The binder covers a surface of the antibiotic biosynthesis monooxygenase from Alphaproteobacteria where a helical stretch leads through a loop into a strand, presenting charged side chains, nonpolar patches and exposed backbone.

Target sequence: MTAIGIIATLRVQPGKEEAFEGVFAELAAAVNANEAGNSFYKLFRTEAAGVYKVMECYDNEAAVEAHRASEHFRSLGAKLGPCLAGAPEIEKLTGA

Starting antibody Fv: VH: EVQLVQSGAEVKKPGSSVKVSCKASGYTFRVSVISWVRQAPGQGLEWMGEIWILFGTTYYAQKFQGRVTITADESTSTAYMELSSLRSEDTAVYYCARANMIEQYVDYWGQGTLVTVSS VL: NFMLTQPHSVSESPGKTVTISCTRSSGSIRSNDLQWYQQRPGSAPTTVIYRGSNRFSGVPDRFSGSIDSSSNSASLTISGLKTEDEADYYCQSFDSILLVHVFGGGTKLTVL

Predicted structure:
Amino acid sequence: MTAIGIIATLRVQPGKEEAFEGVFAELAAAVNANEAGNSFYKLFRTEAAGVYKVMECYDNEAAVEAHRASEHFRSLGAKLGPCLAGAPEIEKLTGA
Amino acid sequence: EVQLVQSGAEVKKPGSSVKVSCKASGYTFRVSVISWVRQAPGQGLEWMGEIWILFGTTYYAQKFQGRVTITADESTSTAYMELSSLRSEDTAVYYCARANMIEQYVDYWGQGTLVTVSS
Amino acid sequence: NFMLTQPHSVSESPGKTVTISCTRSSGSIRSNDLQWYQQRPGSAPTTVIYRGSNRFSGVPDRFSGSIDSSSNSASLTISGLKTEDEADYYCQSFDSILLVHVFGGGTKLTVL
């Protein structure tokens, strides 16, 4: 089974950063508590204001689908939308 | 089976609007992205915009800003594209297409809706 | 801000191999956001290759995709060419500056 890495770039509207970080903290806590197939799920600030990276690592494709299908992703993910300034940019990576 | 079924062909006059529907089935509509792509006769594919249904957010190609509105109704699993101030050069086949939020590639296409703009 | 340039047409005989190019005008071409679509006459497009080299479900293994960083281009290669492969082929990528999707101009493949 090959690990799956995901890097998401999220661009947040000026003035919405604190709200975005708060909702993301709840989401990350839910991932950590409920997704046995996830080994890493964290938000990082970049040098560009309002631009964040999310770094994620999963045991396999089934674990990625479990994350996407989860109630916590659906409910808490929906709260992230109002904070965003543009479409997310997603990179999917295969573990070495 | 994933299916995207679009509304039927339309003939419109210049200056009017058209609203094309795209009914999805066979998957969880809420965690998907629906894109709209058009193709004028004899021409290539042109991306118009998309809706990230979970986020409730829309993104449009600059060319269509102010004329296109993309919406979705989760209760009926249907996305809509409305194009206003129609001109003859808007005559095209309009496609809806699905991507999932993680993979971000189109995996299924609707059958297309011909919109003809003529006087 | 970038364009994807494809040859307008290519042709080749049945059983041979054809390669369709897709060159990105600015910014680095990346496999993670590079797709290929097939459109037969009168039909909706269908997905052939996603993320540079992955075949979509049901696509024969004679279709392959690749990226050449040195020429900033992608290639769709069809080996063992069949008459049913006659179609228009489009590459597509994402513009991370404008946050929009970009299609190439399309390549008409004729099988003679």

All structures and binding outcomes here are computational predictions, and none comes from an assay. Binder residues are marked VH or VL and numbered sequentially along each chain; unmarked residues belong to the target. Each variant is made from, and compared with, the best design so far, called the baseline.

Q: VH Thr57 rests against Gly81, and VH Asn100 grazes Arg68. Does VH T57E + VH N100Y give the target a stronger partner than the starting design?

A: No, a far weaker one is predicted. The variant finds no reliable binding position, so contacts cannot show which replacement is responsible.

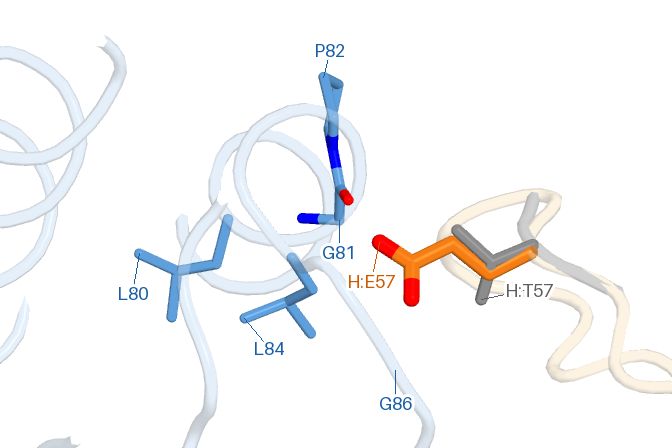
VH T57E, laid onto the earlier design's pose near Gly81 and Leu84, with the old side chain gray, the new one orange and target residues blue. These views use one predicted model apiece and draw its polar contacts as dashes; some don't hold up in repeat predictions, and the text doesn't count them.

Q: VH Ile102 touches Ile6, Val64 and Arg68, while VL Leu99 lies against Arg11 and Gly86. How does VH I102L + VL L99S alter the interaction?

A: The predicted interaction is greatly enhanced, and this becomes the baseline. VH Leu102 keeps only Ile6, while VL Ser99 touches Ala87 and hydrogen-bonds to its backbone. Elsewhere, the VH Met101 backbone bonds to Arg68, and VH Arg30 meets Arg74. A small hydroxyl plausibly suits the exposed loop backbone, though neither replacement can be credited alone.

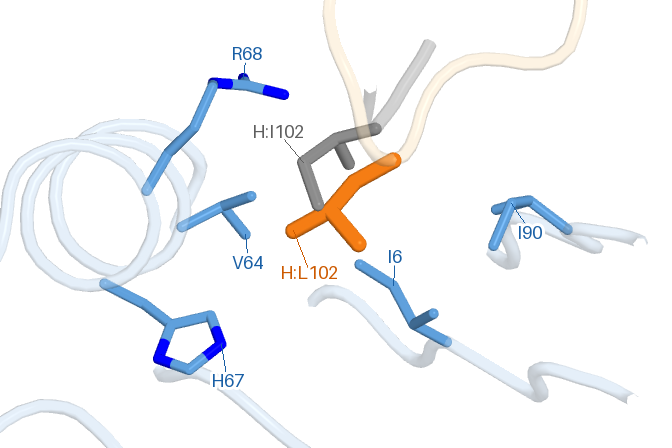
VH I102L beside Ile6, Val64 and Arg68.

Q: VH Val31 leans on Arg68. Hypothetically, would VH V31D make binding worse or better?

A: Neither, by prediction, and the baseline stays. VH Asp31 forms a salt bridge with Arg68, but the bond from VH Met101 to Arg68 disappears, as does the contact of VH Leu102 with Ile6. Gains and losses may cancel.

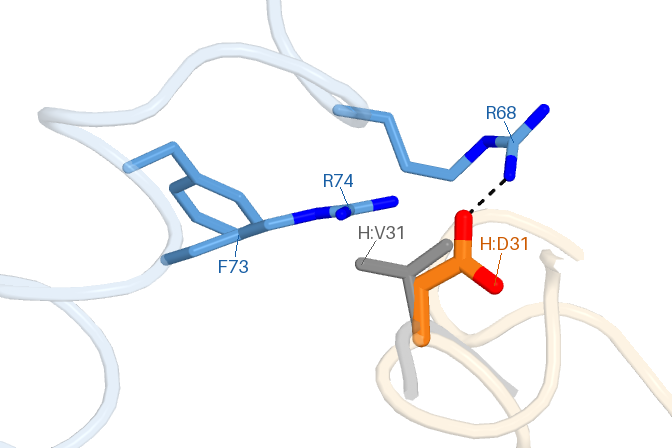
VH V31D with Arg68, Phe73 and Arg74.

Q: VH Trp52 covers Pro88, and VH Glu103 forms a salt bridge with Lys92 while lying near the like-charged Glu61. Is VH W52V + VH E103W an improvement over the baseline?

A: No, it is predicted to be a large step backward, with no dependable bound arrangement. Removing an aromatic surface and a charge pair together may cost too much, but their shares are unknown.

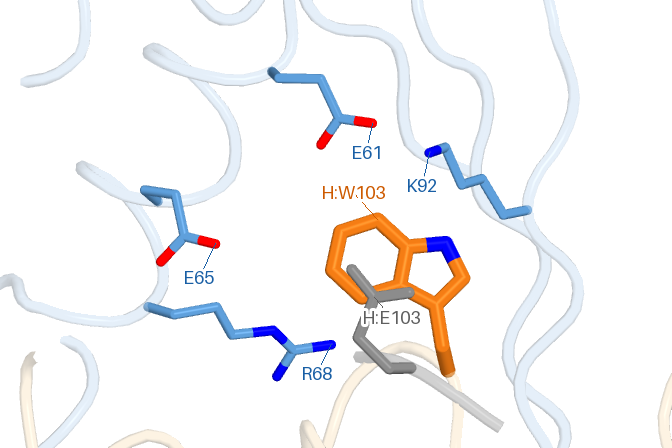
VH E103W with Glu61, Arg68 and Lys92.

Q: VH Phe55 nestles against Gly77, Gly81, Leu84 and Pro88. Should I expect VH F55H to leave binding intact, or change it?

A: Expect it to change, much for the worse. The binder can no longer be placed with confidence. The helix glycines and their nonpolar neighbours probably form a shallow seat that suits a phenyl ring better than the smaller, more polar imidazole.

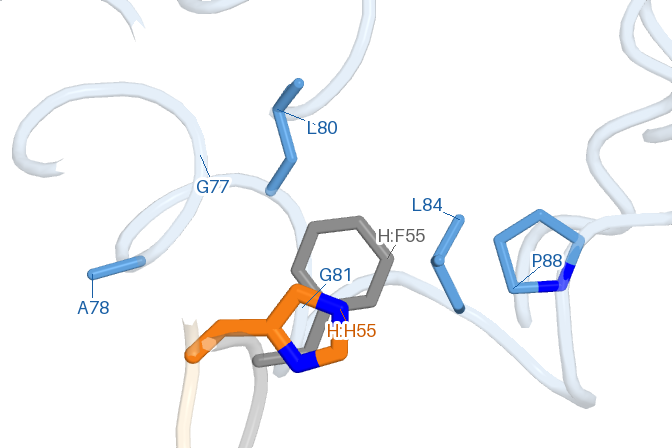
VH F55H among Gly77, Gly81, Leu84 and Pro88.

Q: VH Tyr59 lies over Gly86 and Ala87 and hydrogen-bonds to the Gly86 backbone. Does VH Y59F give the target a stronger partner?

A: No, a weaker one is predicted. VH Phe59 touches the same residues but has no hydroxyl to make the bond, and VH Arg30 loses contact with Arg74. The polar link to the loop appears to add something that the ring alone cannot.

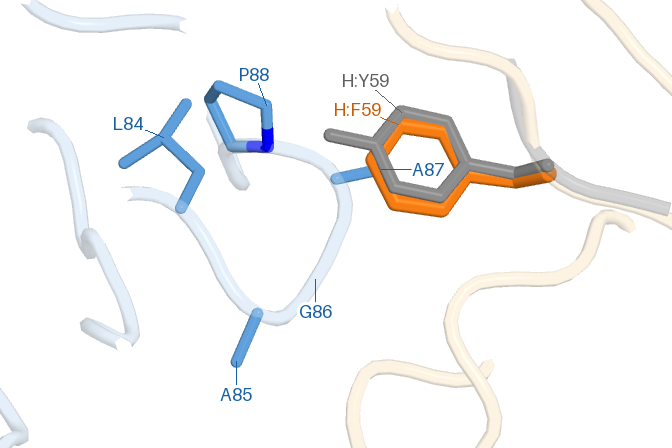
VH Y59F next to Gly86 and Ala87.

Q: VH Leu102 touches Ile6, and VH Glu103 pairs with Lys92. What does VH L102T + VH E103Q do to the interaction?

A: The computed interaction is greatly diminished. VH Thr102 still meets Ile6 and VH Gln103 still meets Lys92, but the salt bridge is gone, and VH Asn100 and VH Met101 lose interactions with Arg68. Both the missing charge and the smaller nonpolar surface could contribute.

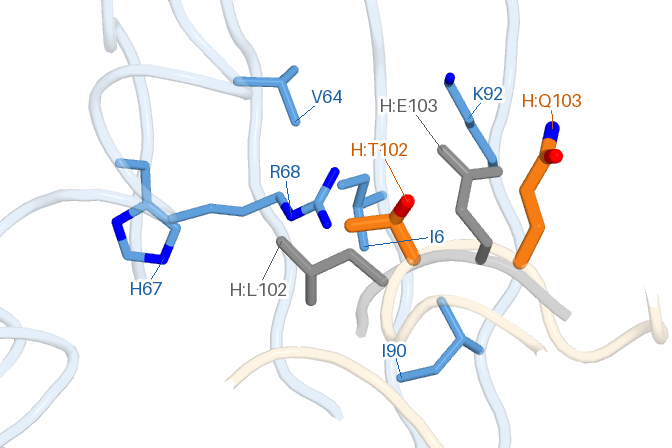
VH L102T + VH E103Q with Ile6, Arg68 and Lys92.

Q: VH Asn100 sits against Arg68. Would VH N100D make this binder worse or better?

A: Far better, by prediction, and it becomes the baseline. VH Asp100 forms a salt bridge with Arg68. VH Arg30 gains hydrogen bonds to the backbone of Arg68 and Ser70, and VH Phe55 reaches Leu80, although VH Met101 gives up its bond to Arg68. Aspartate likely helps by supplying a complementary charge with almost no change in size.

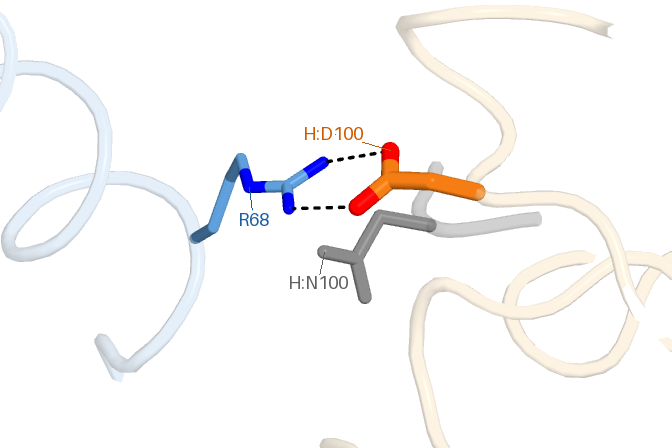
VH N100D beside Arg68.

Q: VL Ser96 only brushes Arg11 and Glu89. Does VL S96Y improve on the baseline?

A: No, its predicted binding is on par, and it is not kept. VL Tyr96 rests on Glu89 and bonds to Arg11 through its own backbone. However, VL Arg30 loses its salt bridge with Glu89 and VL Phe94 leaves that residue too, suggesting an even trade.

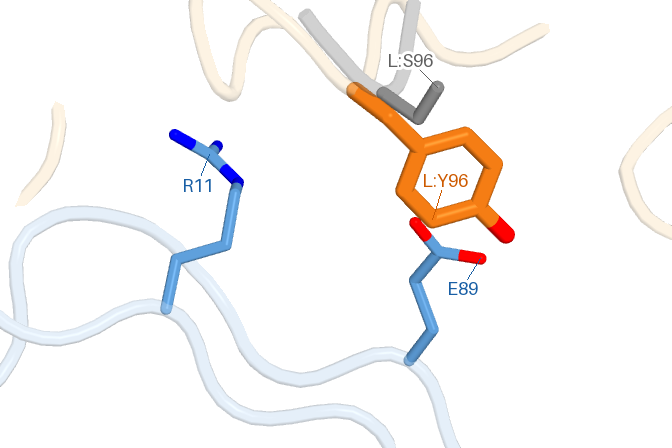
VL S96Y with Arg11 and Glu89.

Q: VH Val31 contacts Arg68, while VH Met101 scarcely reaches Arg68 and Ile90. Should I expect VH V31G + VH M101I to preserve binding, or change it?

A: Expect a large change for the worse. VH Gly31 hardly meets Arg68, VH Ile101 remains marginal, and VH Arg30 loses its bonds to Arg68 and Ser70. A flexible glycine or a branched isoleucine could each unsettle its loop, and the pair does not separate them.

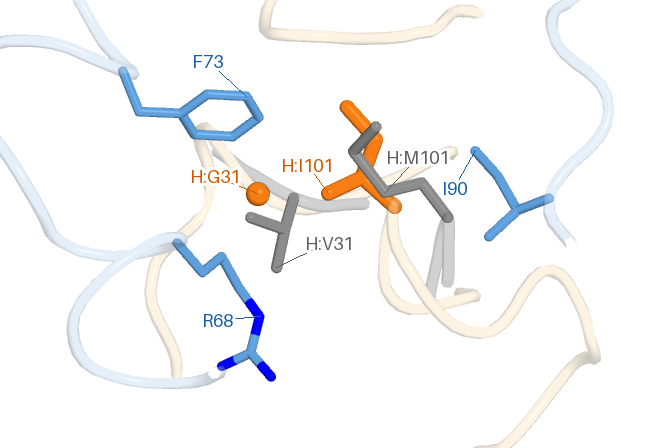
VH V31G + VH M101I near Arg68, Phe73 and Ile90.

Q: VH Tyr59 now touches Gly86 and Ala87 and bonds to the backbone of both. Does VH Y59H offer the target a stronger partner?

A: No, an equivalent one is predicted, so tyrosine stays. VH His59 covers both residues and retains the bond to Ala87. Unlike phenylalanine, histidine combines a ring with a hydrogen-bonding group, which may be all this position needs.

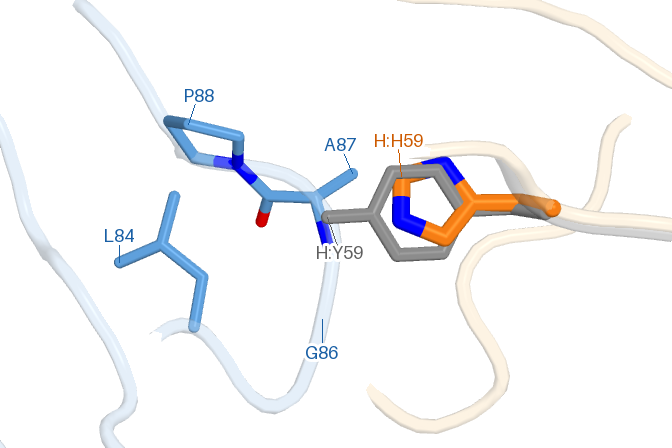
VH Y59H alongside Gly86 and Ala87.

Q: VH Arg30 bonds to the backbone of Arg68, Ala69 and Ser70 and lies against the like-charged Arg74; VH Thr57 touches Gly81. How does VH R30K + VH T57I affect the interaction?

A: The modelled interaction is sharply diminished. VH Lys30 keeps only the Arg74 contact, and VH Ile57 merely skims Gly81 and Gly86. Lysine preserves the charge but probably cannot reproduce arginine's spread of hydrogen-bond donors, though VH T57I may share the blame.

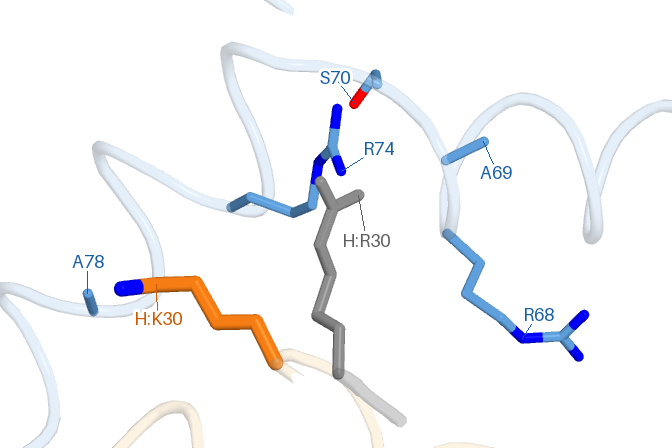
VH R30K with Arg68, Ala69, Ser70 and Arg74.

Q: VH Leu54 lies along Phe73, Arg74 and Gly77, and VH Tyr59 holds Gly86 and Ala87. Hypothetically, would binding be worse or better with VH L54M + VH Y59N?

A: Far worse, as computed. VH Met54 retains only Phe73, and VH Asn59 hardly reaches Ala87. Asparagine is polar but seems too short to bond to the loop, and reduced coverage of the helix may add to the loss.

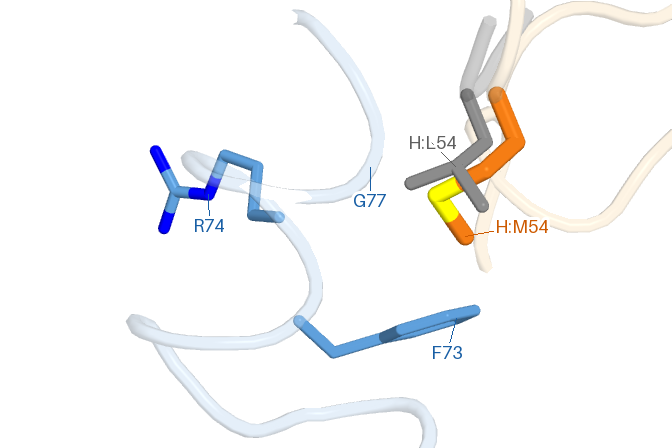
VH L54M beside Phe73, Arg74 and Gly77.

Q: VH Glu50 makes glancing contact with Ala87, and VH Leu102 now meets Ile6, Arg68 and Lys92. Is VH E50G + VH L102Y an improvement?

A: No, the prediction is a long step backward. VH Gly50 has no lasting target contact. VH Tyr102 touches Ile6, Val64, Arg68 and Ile90, yet VL Arg30 and VL Phe94 both lose Glu89. The bulky ring may shift the binder, or the glycine may remove support within it.

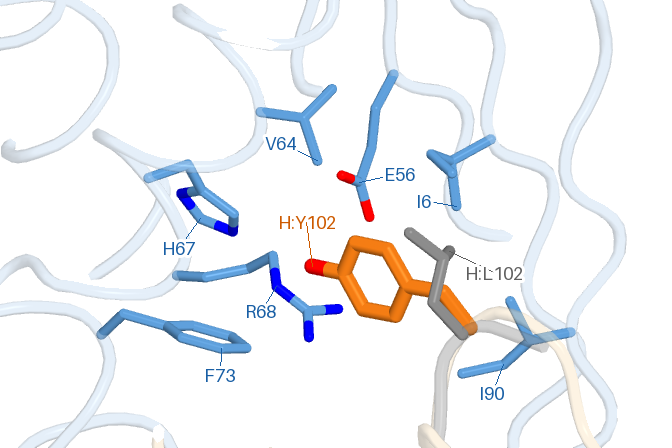
VH L102Y among Ile6, Val64, Arg68 and Ile90.

Q: VH Val31 rests on Arg68. Should I expect VH V31W to leave binding as it is, or change it?

A: Expect a change for the worse. VH Trp31 still touches Arg68, but neighbouring VH Arg30 loses its bonds to Arg68, Ala69 and Ser70. The large indole probably pushes this part of the loop out of position.

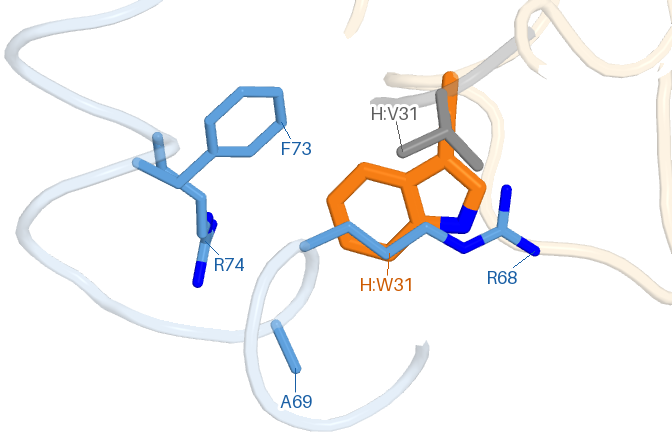
VH V31W with Arg68, Ala69, Phe73 and Arg74.

Q: VH Tyr59 bonds to Gly86 and Ala87, and VH Asp100 pairs with Arg68. Does VH Y59V + VH D100W make a stronger partner for the target?

A: No, a much weaker one is predicted. VH Val59 touches Ala87 without a hydrogen bond, and VH Trp100 touches Arg68 without a salt bridge. VH Arg30 also loses its bonds to the target backbone. New contacts, including a bond from VH Thr28 to Arg74, apparently cannot compensate.

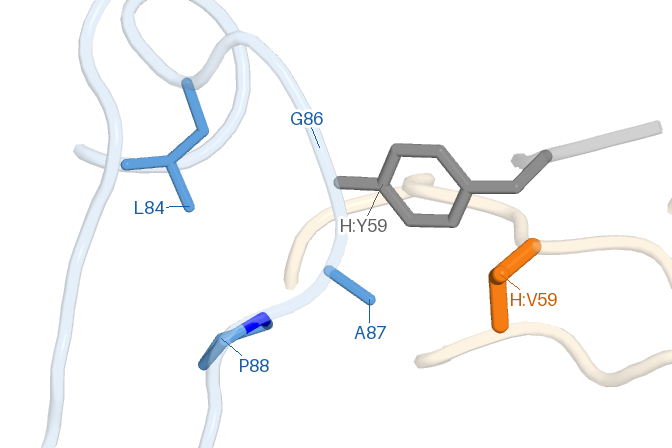
VH Y59V near Gly86, Ala87 and Pro88.

Q: VL Ser99 sits against Ala87 and bonds to its backbone. How does VL S99F alter the interaction?

A: The predicted interaction is diminished. VL Phe99 still touches Ala87 but lacks the hydrogen bond, and VL Phe94 loses Glu89. This single replacement supports the inference that a small polar side chain suits the site better than a large nonpolar one.

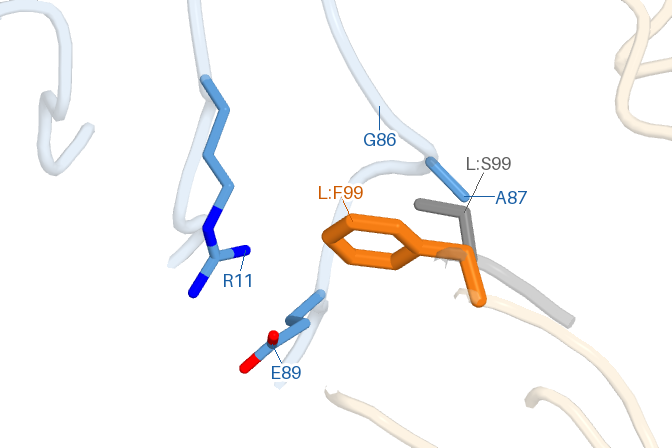
VL S99F with Arg11, Gly86, Ala87 and Glu89.

The best design of the series carries VH N100D + VH I102L + VL L99S. Its interface is modelled with confidence, and it is predicted to bind far better than the start.

Final sequence: VH: EVQLVQSGAEVKKPGSSVKVSCKASGYTFRVSVISWVRQAPGQGLEWMGEIWILFGTTYYAQKFQGRVTITADESTSTAYMELSSLRSEDTAVYYCARADMLEQYVDYWGQGTLVTVSS VL: NFMLTQPHSVSESPGKTVTISCTRSSGSIRSNDLQWYQQRPGSAPTTVIYRGSNRFSGVPDRFSGSIDSSSNSASLTISGLKTEDEADYYCQSFDSILSVHVFGGGTKLTVL

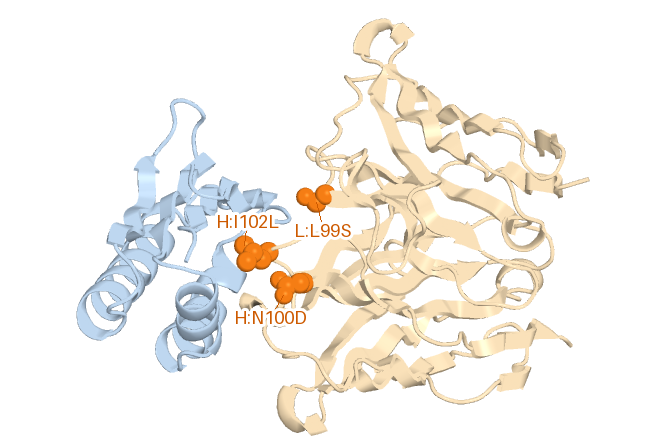
The whole final complex, with the target pale blue, the binder pale orange and the side chains that differ from the start as orange spheres.

Against this target, the predictions favor acidic side chains facing its basic residues. The clearest case is VH Asp100 opposite Arg68, and placement matters, since aspartate at VH 31 reaches the same residue with no net gain. VH Glu103 pairs with Lys92 beside the medium-sized, nonpolar VH Leu102 on Ile6, although neither position is varied alone.

They also favor hydrogen bonds to exposed target backbone: a ring with a polar group, tyrosine or histidine, at VH 59, a small hydroxyl at VL 99, and probably arginine at VH 30. The patch around Gly77, Gly81 and Leu84 calls for a nonpolar ring at VH 55, flanked in the best design by VH Trp52 and VH Leu54. Along the strand, VH Gln104 bonds to the Ile90 backbone, while VL Arg30 and VL Phe94 hold Glu89.

The changes to avoid, by prediction, are a polar ring at VH 55, side chains that cannot hydrogen-bond at VH 59 or VL 99, and great bulk at VH 31. Large aromatics at VH 100, VH 102 and VH 103 also fare badly, though always alongside another replacement. A new contact is best judged together with those it displaces.